# Side-chain changes in a nanobody against a bacterial DNA repair methyltransferase

Target, bacterial methylated-DNA--[protein]-cysteine S-methyltransferase: MAITQKDGIGYEGPVLFAFDGAELCFLGLTDQQADLQKHFPQSALAPATNVQLKAAKNWLLTGEDAPAMTLYGTAFQQKVWKELLKIPCGKTVTYQYVAEKIGKPKAVRAVGSAVGKNPLSVFVPCHRVVHTSGGKVNYGWGAEIKLQLLTFESLL

Starting binder, a nanobody (VHH): QVQLQESGGGLVQAGGSLRLSCAASGNTSGILLMGWYRQAPGKERELVAGIVTGSSPLYADSVKGRFTISRDNAKNTVYLQMNSLKPEDTAVYYCAVADADKDVPLGGFPYWGQGTQVTVSS

Computed backbone of the complex, before any changes:
């Protein structure tokens, strides 16, 4: 699936969705089923049905009418991801900033791990988290895709 | 370290065209994103167009349909073809690049050129 500029999330390429009942629980910028299984290794989750896929694709194309979503993770991971949801499009924050905002300023490494385990790419905007001192670009789907998402958002 | 050299700026009448070039030199193996920013007097620097390896070009709304970004990987050069120029396009135009080795705060590009002036007269 390809998303054109301004009519979606700024990503052109494959997307993999998984639902738990009616709620989206996985969004990966990939076409590899193994990436889903890595996040949910002991789950009865399945890739989206055609109806669910159509709804999720419409959200990716329009940026509107997001499906209902569920974030599966530890309490710490959920604190991190909920803080990421506050980062506006077109802005970035540092890992240290996130650690401070969740009240755990010494847990930067644990924050980085939680950011990397985000099951709902783009919806939880982990691509908007960057290094304070300009270390290597980290993103679960690669530096090219992170830069593409950030470049698209800076143009909105 | 990457060095960027812009060229092609100048004075042009409204409705005219210019082509900007930016040659990258130095440690260029790993450049993932090349782009053009502009800064008009008294305004913030804004992204005009960008191209990420493996992806379609991206454009600001204000230039879409008039400007075309392209990349020659063999020459490590990015171009901005600017057609149907308007006085509002008057600005210093900056080439910028990003690679995988430097994640920058606030989404900026780590490497910048010195800029080339584009002036569009009415």
């Amino acid at each position: 699936m390809a998303i054109t500029q301004k009519d979606g999330i700024g990503y052109e390429g494959p997307v993999l969705f998984a639902f738990d009942g009616a709620e989206l629980c996985f969004l990966g910028l990939t076409d590899q089923q193994a990436d889903l299984q890595k996040h949910f290794p002991q789950s009865a989750l399945a890739p989206a049905t055609n109806v669910q896929l159509k709804a999720a694709k419409n959200w990716l194309l329009t940026g509107e009418d997001a499906p209902a979503m569920t974030l599966y993770g530890t309490a710490f991971q959920q604190k991190v991801w909920k803080e990421l949801l506050k980062i506006p499009c077109g802005k970035t924050v540092t890992y240290q900033y996130v650690a401070e905002k969740i009240g755990k300023p010494k847990a930067v490494r644990a924050v980085g791990s939680a950011v990397g385990k985000n099951p709902l790419s783009v919806f939880v905007p982990c691509h908007r988290v960057v290094h304070t001192s300009g270390g290597k670009v980290n993103y679960g789907w690669g530096a090219e895709i992170k830069l593409q998402l950030l470049t698209f958002e800076s143009l909105l | 370290q990457v060095q960027l050299q812009e060229s092609g700026g100048g004075l042009v009448q409204a409705g005219g065209s210019l082509r900007l070039s930016c040659a990258a030199s130095g440690n260029t193996s790993g450049i993932l994103l090349m782009g053009w920013y502009r800064q008009a007097p008294g305004k913030e620097r804004e992204l005009v167009a960008g191209i990420v390896t493996g992806s379609s070009p991206l454009y600001a709304d204000s230039v879409k349909g008039r400007f075309t970004i392209s990349r020659d990987n063999a020459k490590n050069t990015v171009y901005l073809q600017m057609n149907s120029l308007k006085p509002e396009d008057t600005a210093v135009y900056y080439c910028a690049v990003a690679d995988a080795d430097k994640d920058v705060p606030l989404g900026g590009f780590p490497y910048w050129g010195q800029g080339t002036q584009v002036t569009v007269s009415s």

The site combines a helical face of the target, from A143 to L155, with nearby loops around its E12 and V130 to V137. The binder's CDR1 and CDR2 lie mainly against the helix, while CDR3 reaches the V130 loop. Numbering runs sequentially along each chain, not by an antibody scheme.

All structures here are modelled, so read every effect on binding as a prediction, not a measurement. Each mutant is made from the running best and compared with it.

## L58→T and P105→F

After L58→T and P105→F, is the binder predicted to attach better?

Result: No, far less well. Binder L58 in CDR2 packs against target T151 and F152, and P105 in CDR3 against target V130. The mutant has no reliable pose. Threonine offers less nonpolar surface and phenylalanine replaces a rigid ring with a bulky one, so either could be responsible.

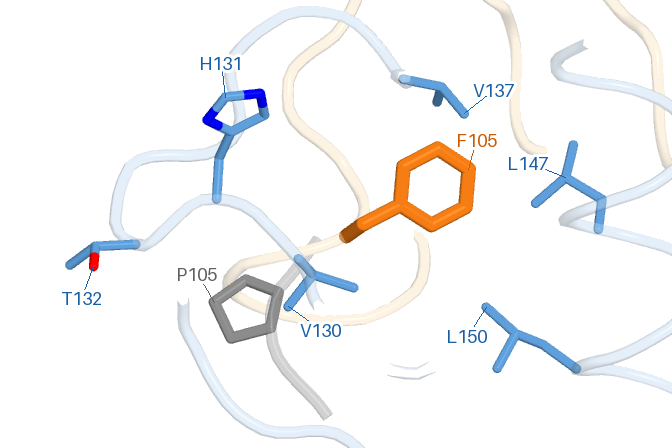
P105→F laid onto the earlier pose near target V130 and H131, with the old side chain gray, the new one orange and target residues blue. Throughout, dashed lines are the polar contacts of just the one model drawn; the text follows the consensus of the predictions, so the two can differ.

## Y59→L and A100→F

Do Y59→L and A100→F favour or disfavour predicted binding?

Result: They strongly disfavour it. Binder Y59 in CDR2 only grazes target L155, while A100 in CDR3 forms a backbone-to-backbone hydrogen bond with target V137. The mutant cannot be placed with confidence. A phenyl ring may crowd that close approach, though Y59→L could also contribute.

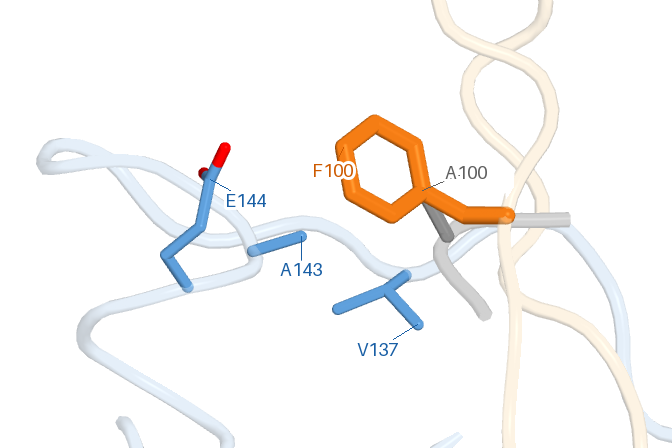
A100→F laid onto the earlier pose beside target V137, A143 and E144.

## D99→S and D101→E

Say we engineer D99→S and D101→E into CDR3. Is the prediction a gain, a loss or no real change?

Result: A large loss. Binder D99 just brushes target V137, and D101 skims target G134 to K136, yet the mutant has no dependable pose. Such light contacts do not explain the outcome.

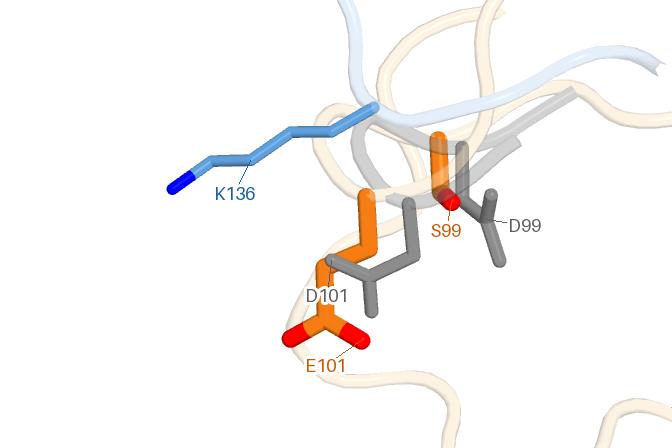
D101→E and D99→S with target K136.

## L58→R, D103→N and L106→M

How do L58→R, D103→N and L106→M affect predicted binding strength?

Result: It decreases sharply, and no convincing pose emerges. Binder D103 in CDR3 nestles against target V130, H131 and V137, hydrogen-bonds to the backbone of that loop and forms a salt bridge with target K146. Neutral asparagine cannot make that bridge. Arginine also puts a charge on L58's largely nonpolar patch, so the cause is uncertain. Binder L106 has only a glancing contact, with target T92.

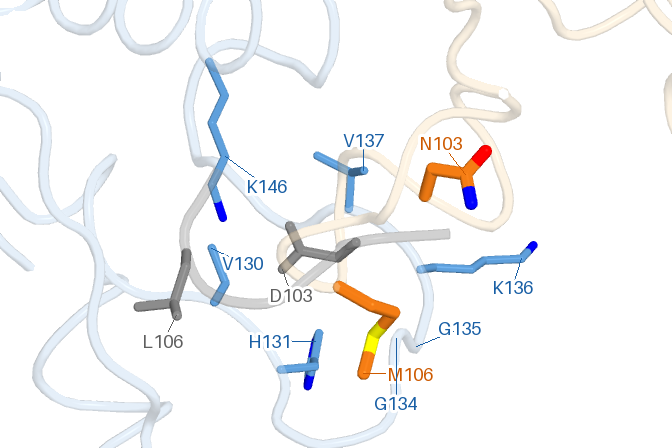
D103→N and L106→M laid onto the earlier pose near target H131, V137 and K146.

## S55→V, L106→I and G107→R

With S55→V, L106→I and G107→R, is the binder expected to attach better?

Result: No, much less well, and its placement becomes uncertain. Binder S55 in CDR2 rests on target Q148, L106 hardly meets target T92, and G107 has no lasting contact. Valine removes a polar group and arginine replaces a flexible glycine, but the contacts single out neither.

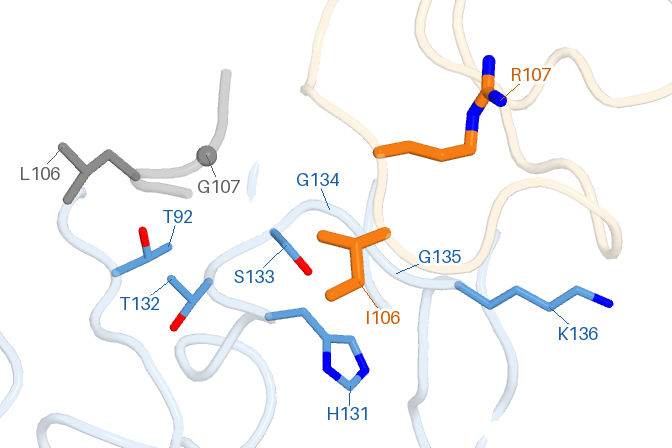
L106→I and G107→R laid onto the earlier pose near target T92 and H131 to K136.

## A100→V

Does A100→V favour or disfavour modelled binding?

Result: It disfavours it. The backbone hydrogen bond to target V137 disappears, and V100 only brushes target K136 and V137. New packing of binder L106 on target V93 and T94 does not compensate. Together with the phenylalanine mutant, this suggests that position 100 must stay small for the backbones to meet.

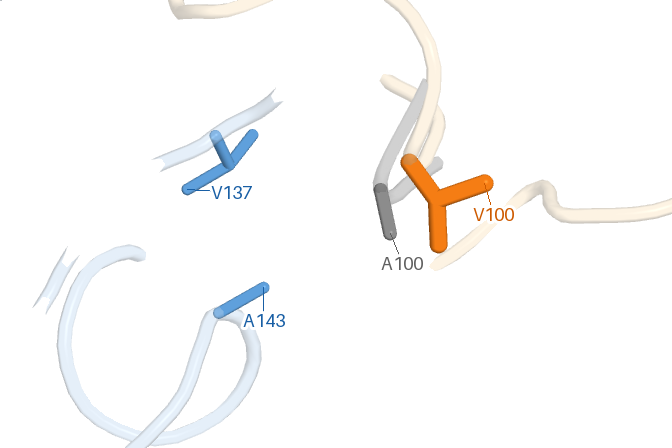
A100→V beside target V137 and A143.

## S56→K and K102→R

Suppose we introduce S56→K and K102→R. Is the predicted effect a gain, a loss or no real change?

Result: A gain, and this mutant becomes the running best. In CDR2, serine's hydrogen bond to target E12 gives way to lysine's packing and salt bridge with it. In CDR3, K102's packing on target G134 fades to a light touch with arginine. Binder L106 picks up target T151, while D103 loses a hydrogen bond to the backbone of target H131. The new charge pair is the likeliest benefit, though neither change is tested alone.

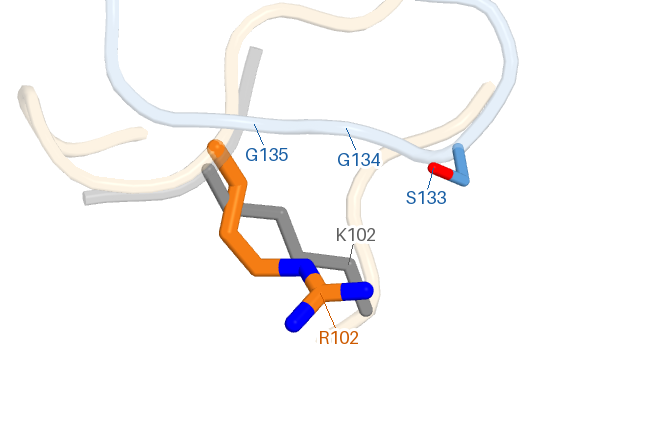
K102→R beside target S133, G134 and G135.

## S55→R, D99→A and F109→Q

What do S55→R, D99→A and F109→Q do to computed binding strength?

Result: It falls steeply, leaving no trustworthy pose. Arginine may be too large for S55's place against target Q148. In CDR3, D99 scarcely reaches target V137 and F109 makes no steady contact, so any harm there may come through loop shape.

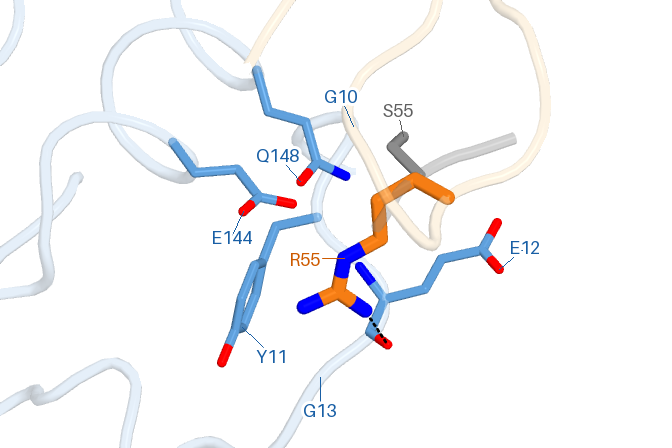
S55→R near target E12, E144 and Q148.

## A98→F, V104→Q and P105→D

After A98→F, V104→Q and P105→D, is the binder predicted to attach better?

Result: No, far less well. In CDR3, A98 packs against target L147, P105 sits on target V130, and V104 grazes target V130 and G134. The mutant finds no confident placement. Extra bulk at 98 or polar groups beside the target's valine could each be to blame.

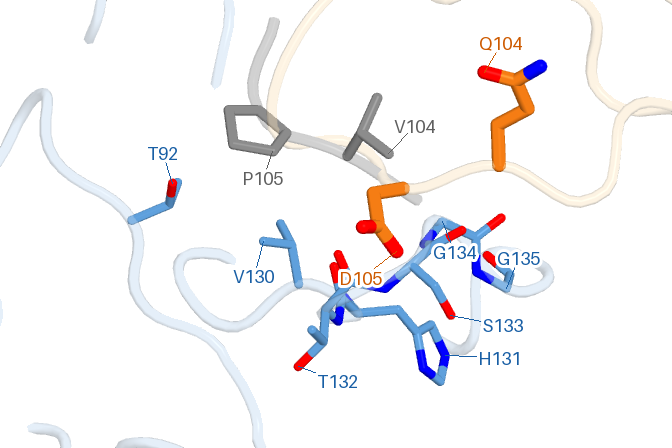
P105→D and V104→Q laid onto the earlier pose near target T92, V130 and G134.

## S55→Q

Does S55→Q favour or disfavour predicted binding?

Result: It favours it, and the change joins the running best. Glutamine packs on target Q148, as serine does. Around it, binder K56 gains a backbone hydrogen bond to that residue and L58 now packs on it too, although A98 leaves target L147. The longer, neutral side chain seems to help CDR2 settle against the helix.

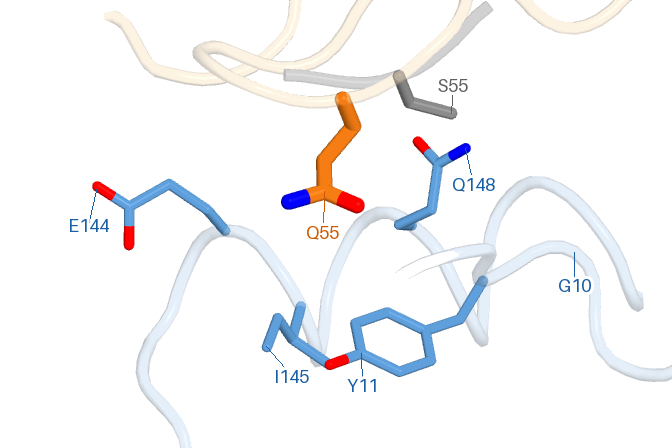
S55→Q near target E144, I145 and Q148.

## L32→N, D101→Y and R102→T

Say we make L32→N, D101→Y and R102→T. Should we expect a gain, a loss or no real change?

Result: A predicted loss. Binder L32 in CDR1 packs across target A143, E144 and L147, whereas asparagine offers only a hydrogen bond to E144. Positions 101 and 102 stay peripheral, but A100 loses its backbone bond to target V137. Both the lost packing and the lost bond may matter.

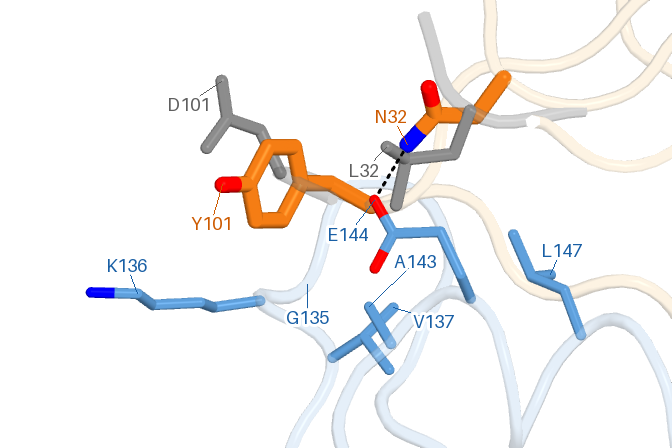
L32→N and D101→Y near target K136, V137, E144 and L147.

## L106→I, G107→D and G108→L

How do L106→I, G107→D and G108→L affect modelled binding strength?

Result: It increases, and all three changes enter the running best. Binder L106 by now packs on target L150 and T151. In the mutant, L108 takes over that patch, which G108 does not reach, and I106 merely brushes target T92. Position 107 still has no steady contact. Binder L33 gains packing on target L147, and P105 a backbone hydrogen bond to target T92. CDR3 appears to rearrange while keeping a leucine on the helix, though no single change can be credited.

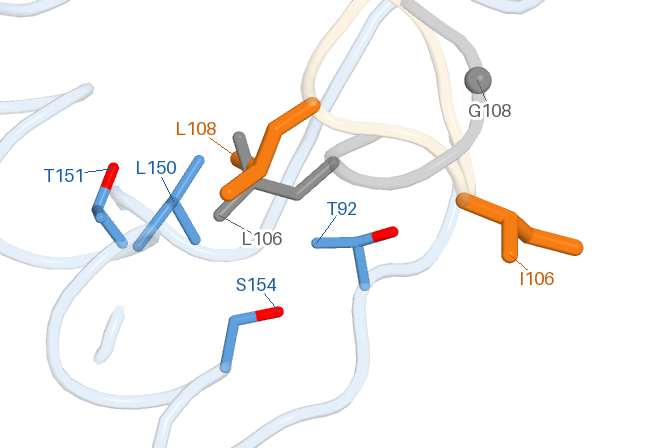
L106→I and G108→L near target T92, L150 and T151, with the old binder laid onto the new pose.

## K56→P, R102→D and P105→D

With K56→P, R102→D and P105→D, is the binder expected to attach better?

Result: No, less well. Proline at 56 keeps the packing on target E12 and the backbone bond to target Q148, but not the salt bridge. Aspartate at 105 gives up the bond to target T92 and the packing on target T94 and V130. Position 102 remains marginal. Binder D103 regains a bond to the backbone of target H131, which apparently cannot offset these losses.

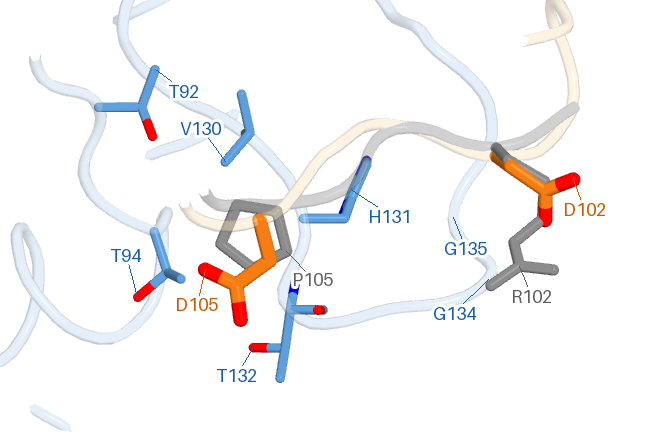
P105→D and R102→D near target T92, T94, V130 and G134.

## L32→F, K56→R and L58→Q

Do L32→F, K56→R and L58→Q favour or disfavour computed binding?

Result: They heavily disfavour it, and no reliable pose remains. Arginine keeps the charge facing target E12, so shape or the other changes are likelier causes. Phenylalanine may overfill L32's place by target A143 and L147, and glutamine is a polar substitute for L58 against target T151 and F152.

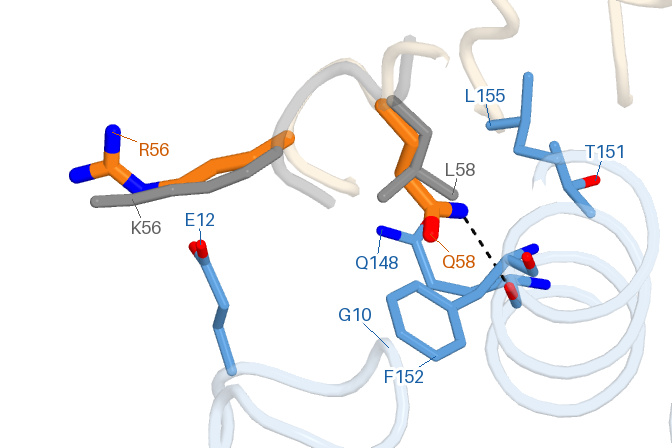
L58→Q and K56→R near target E12, Q148, T151 and F152.

## L32→T and Q55→V

Suppose we introduce L32→T and Q55→V. Is the prediction a gain, a loss or no real change?

Result: A large loss. Threonine hardly reaches target L147, leaving L32's patch mostly uncovered. Valine still packs on target Q148, but binder K56 loses its backbone bond there. Binder P105 also loses its bond to target T92, and L108 its packing on target T151. New backbone bonds from binder D101 and R102 to target K136 and G135, respectively, do not make up for what looks like a looser hold on the helix.

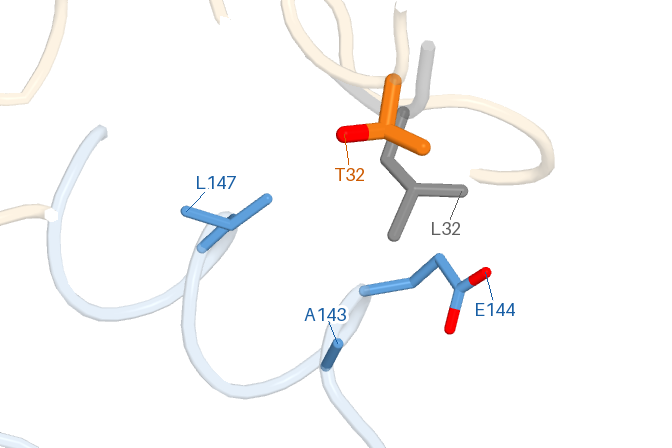
L32→T beside target A143, E144 and L147.

## The overall best

The best design carries S55→Q, S56→K, K102→R, L106→I, G107→D and G108→L. Its interface is modelled with confidence, and it is predicted to bind far better than the start.

Final binder: QVQLQESGGGLVQAGGSLRLSCAASGNTSGILLMGWYRQAPGKERELVAGIVTGQKPLYADSVKGRFTISRDNAKNTVYLQMNSLKPEDTAVYYCAVADADRDVPIDLFPYWGQGTQVTVSS

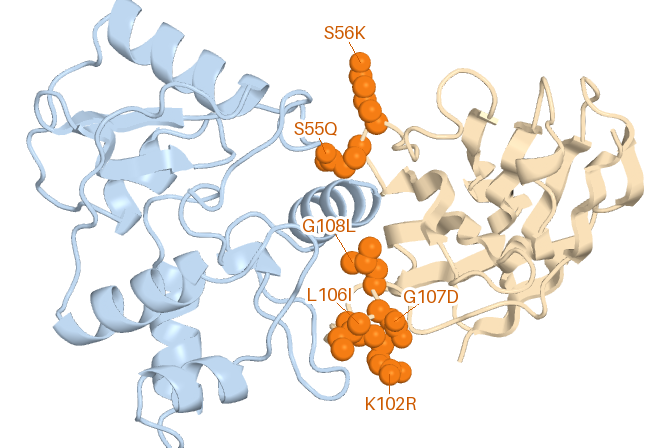
The whole final complex, with the target pale blue, the binder pale orange and side chains that differ from the start as orange spheres.

## What this target wants

Along the target's helix, the predictions favour medium-sized nonpolar side chains: binder L32 on A143, E144 and L147, L58 on T151 and F152, and L108 on L150 and T151, supported by L33, L47 and V52. They favour glutamine at binder position 55 against target Q148, and lysine at 56 paired with target E12.

Against the target's loops, they favour a small A100 that allows backbone bonding to V137, an acidic D103 that binds the H131 loop and pairs with K146, and P105 on T94 and V130.

They argue against enlarging binder position 100 and, less certainly because other changes came along, against polar residues at 32, 58 or 105, phenylalanine at 32 or 105, valine or arginine at 55, and losing the acid at 99 or 103.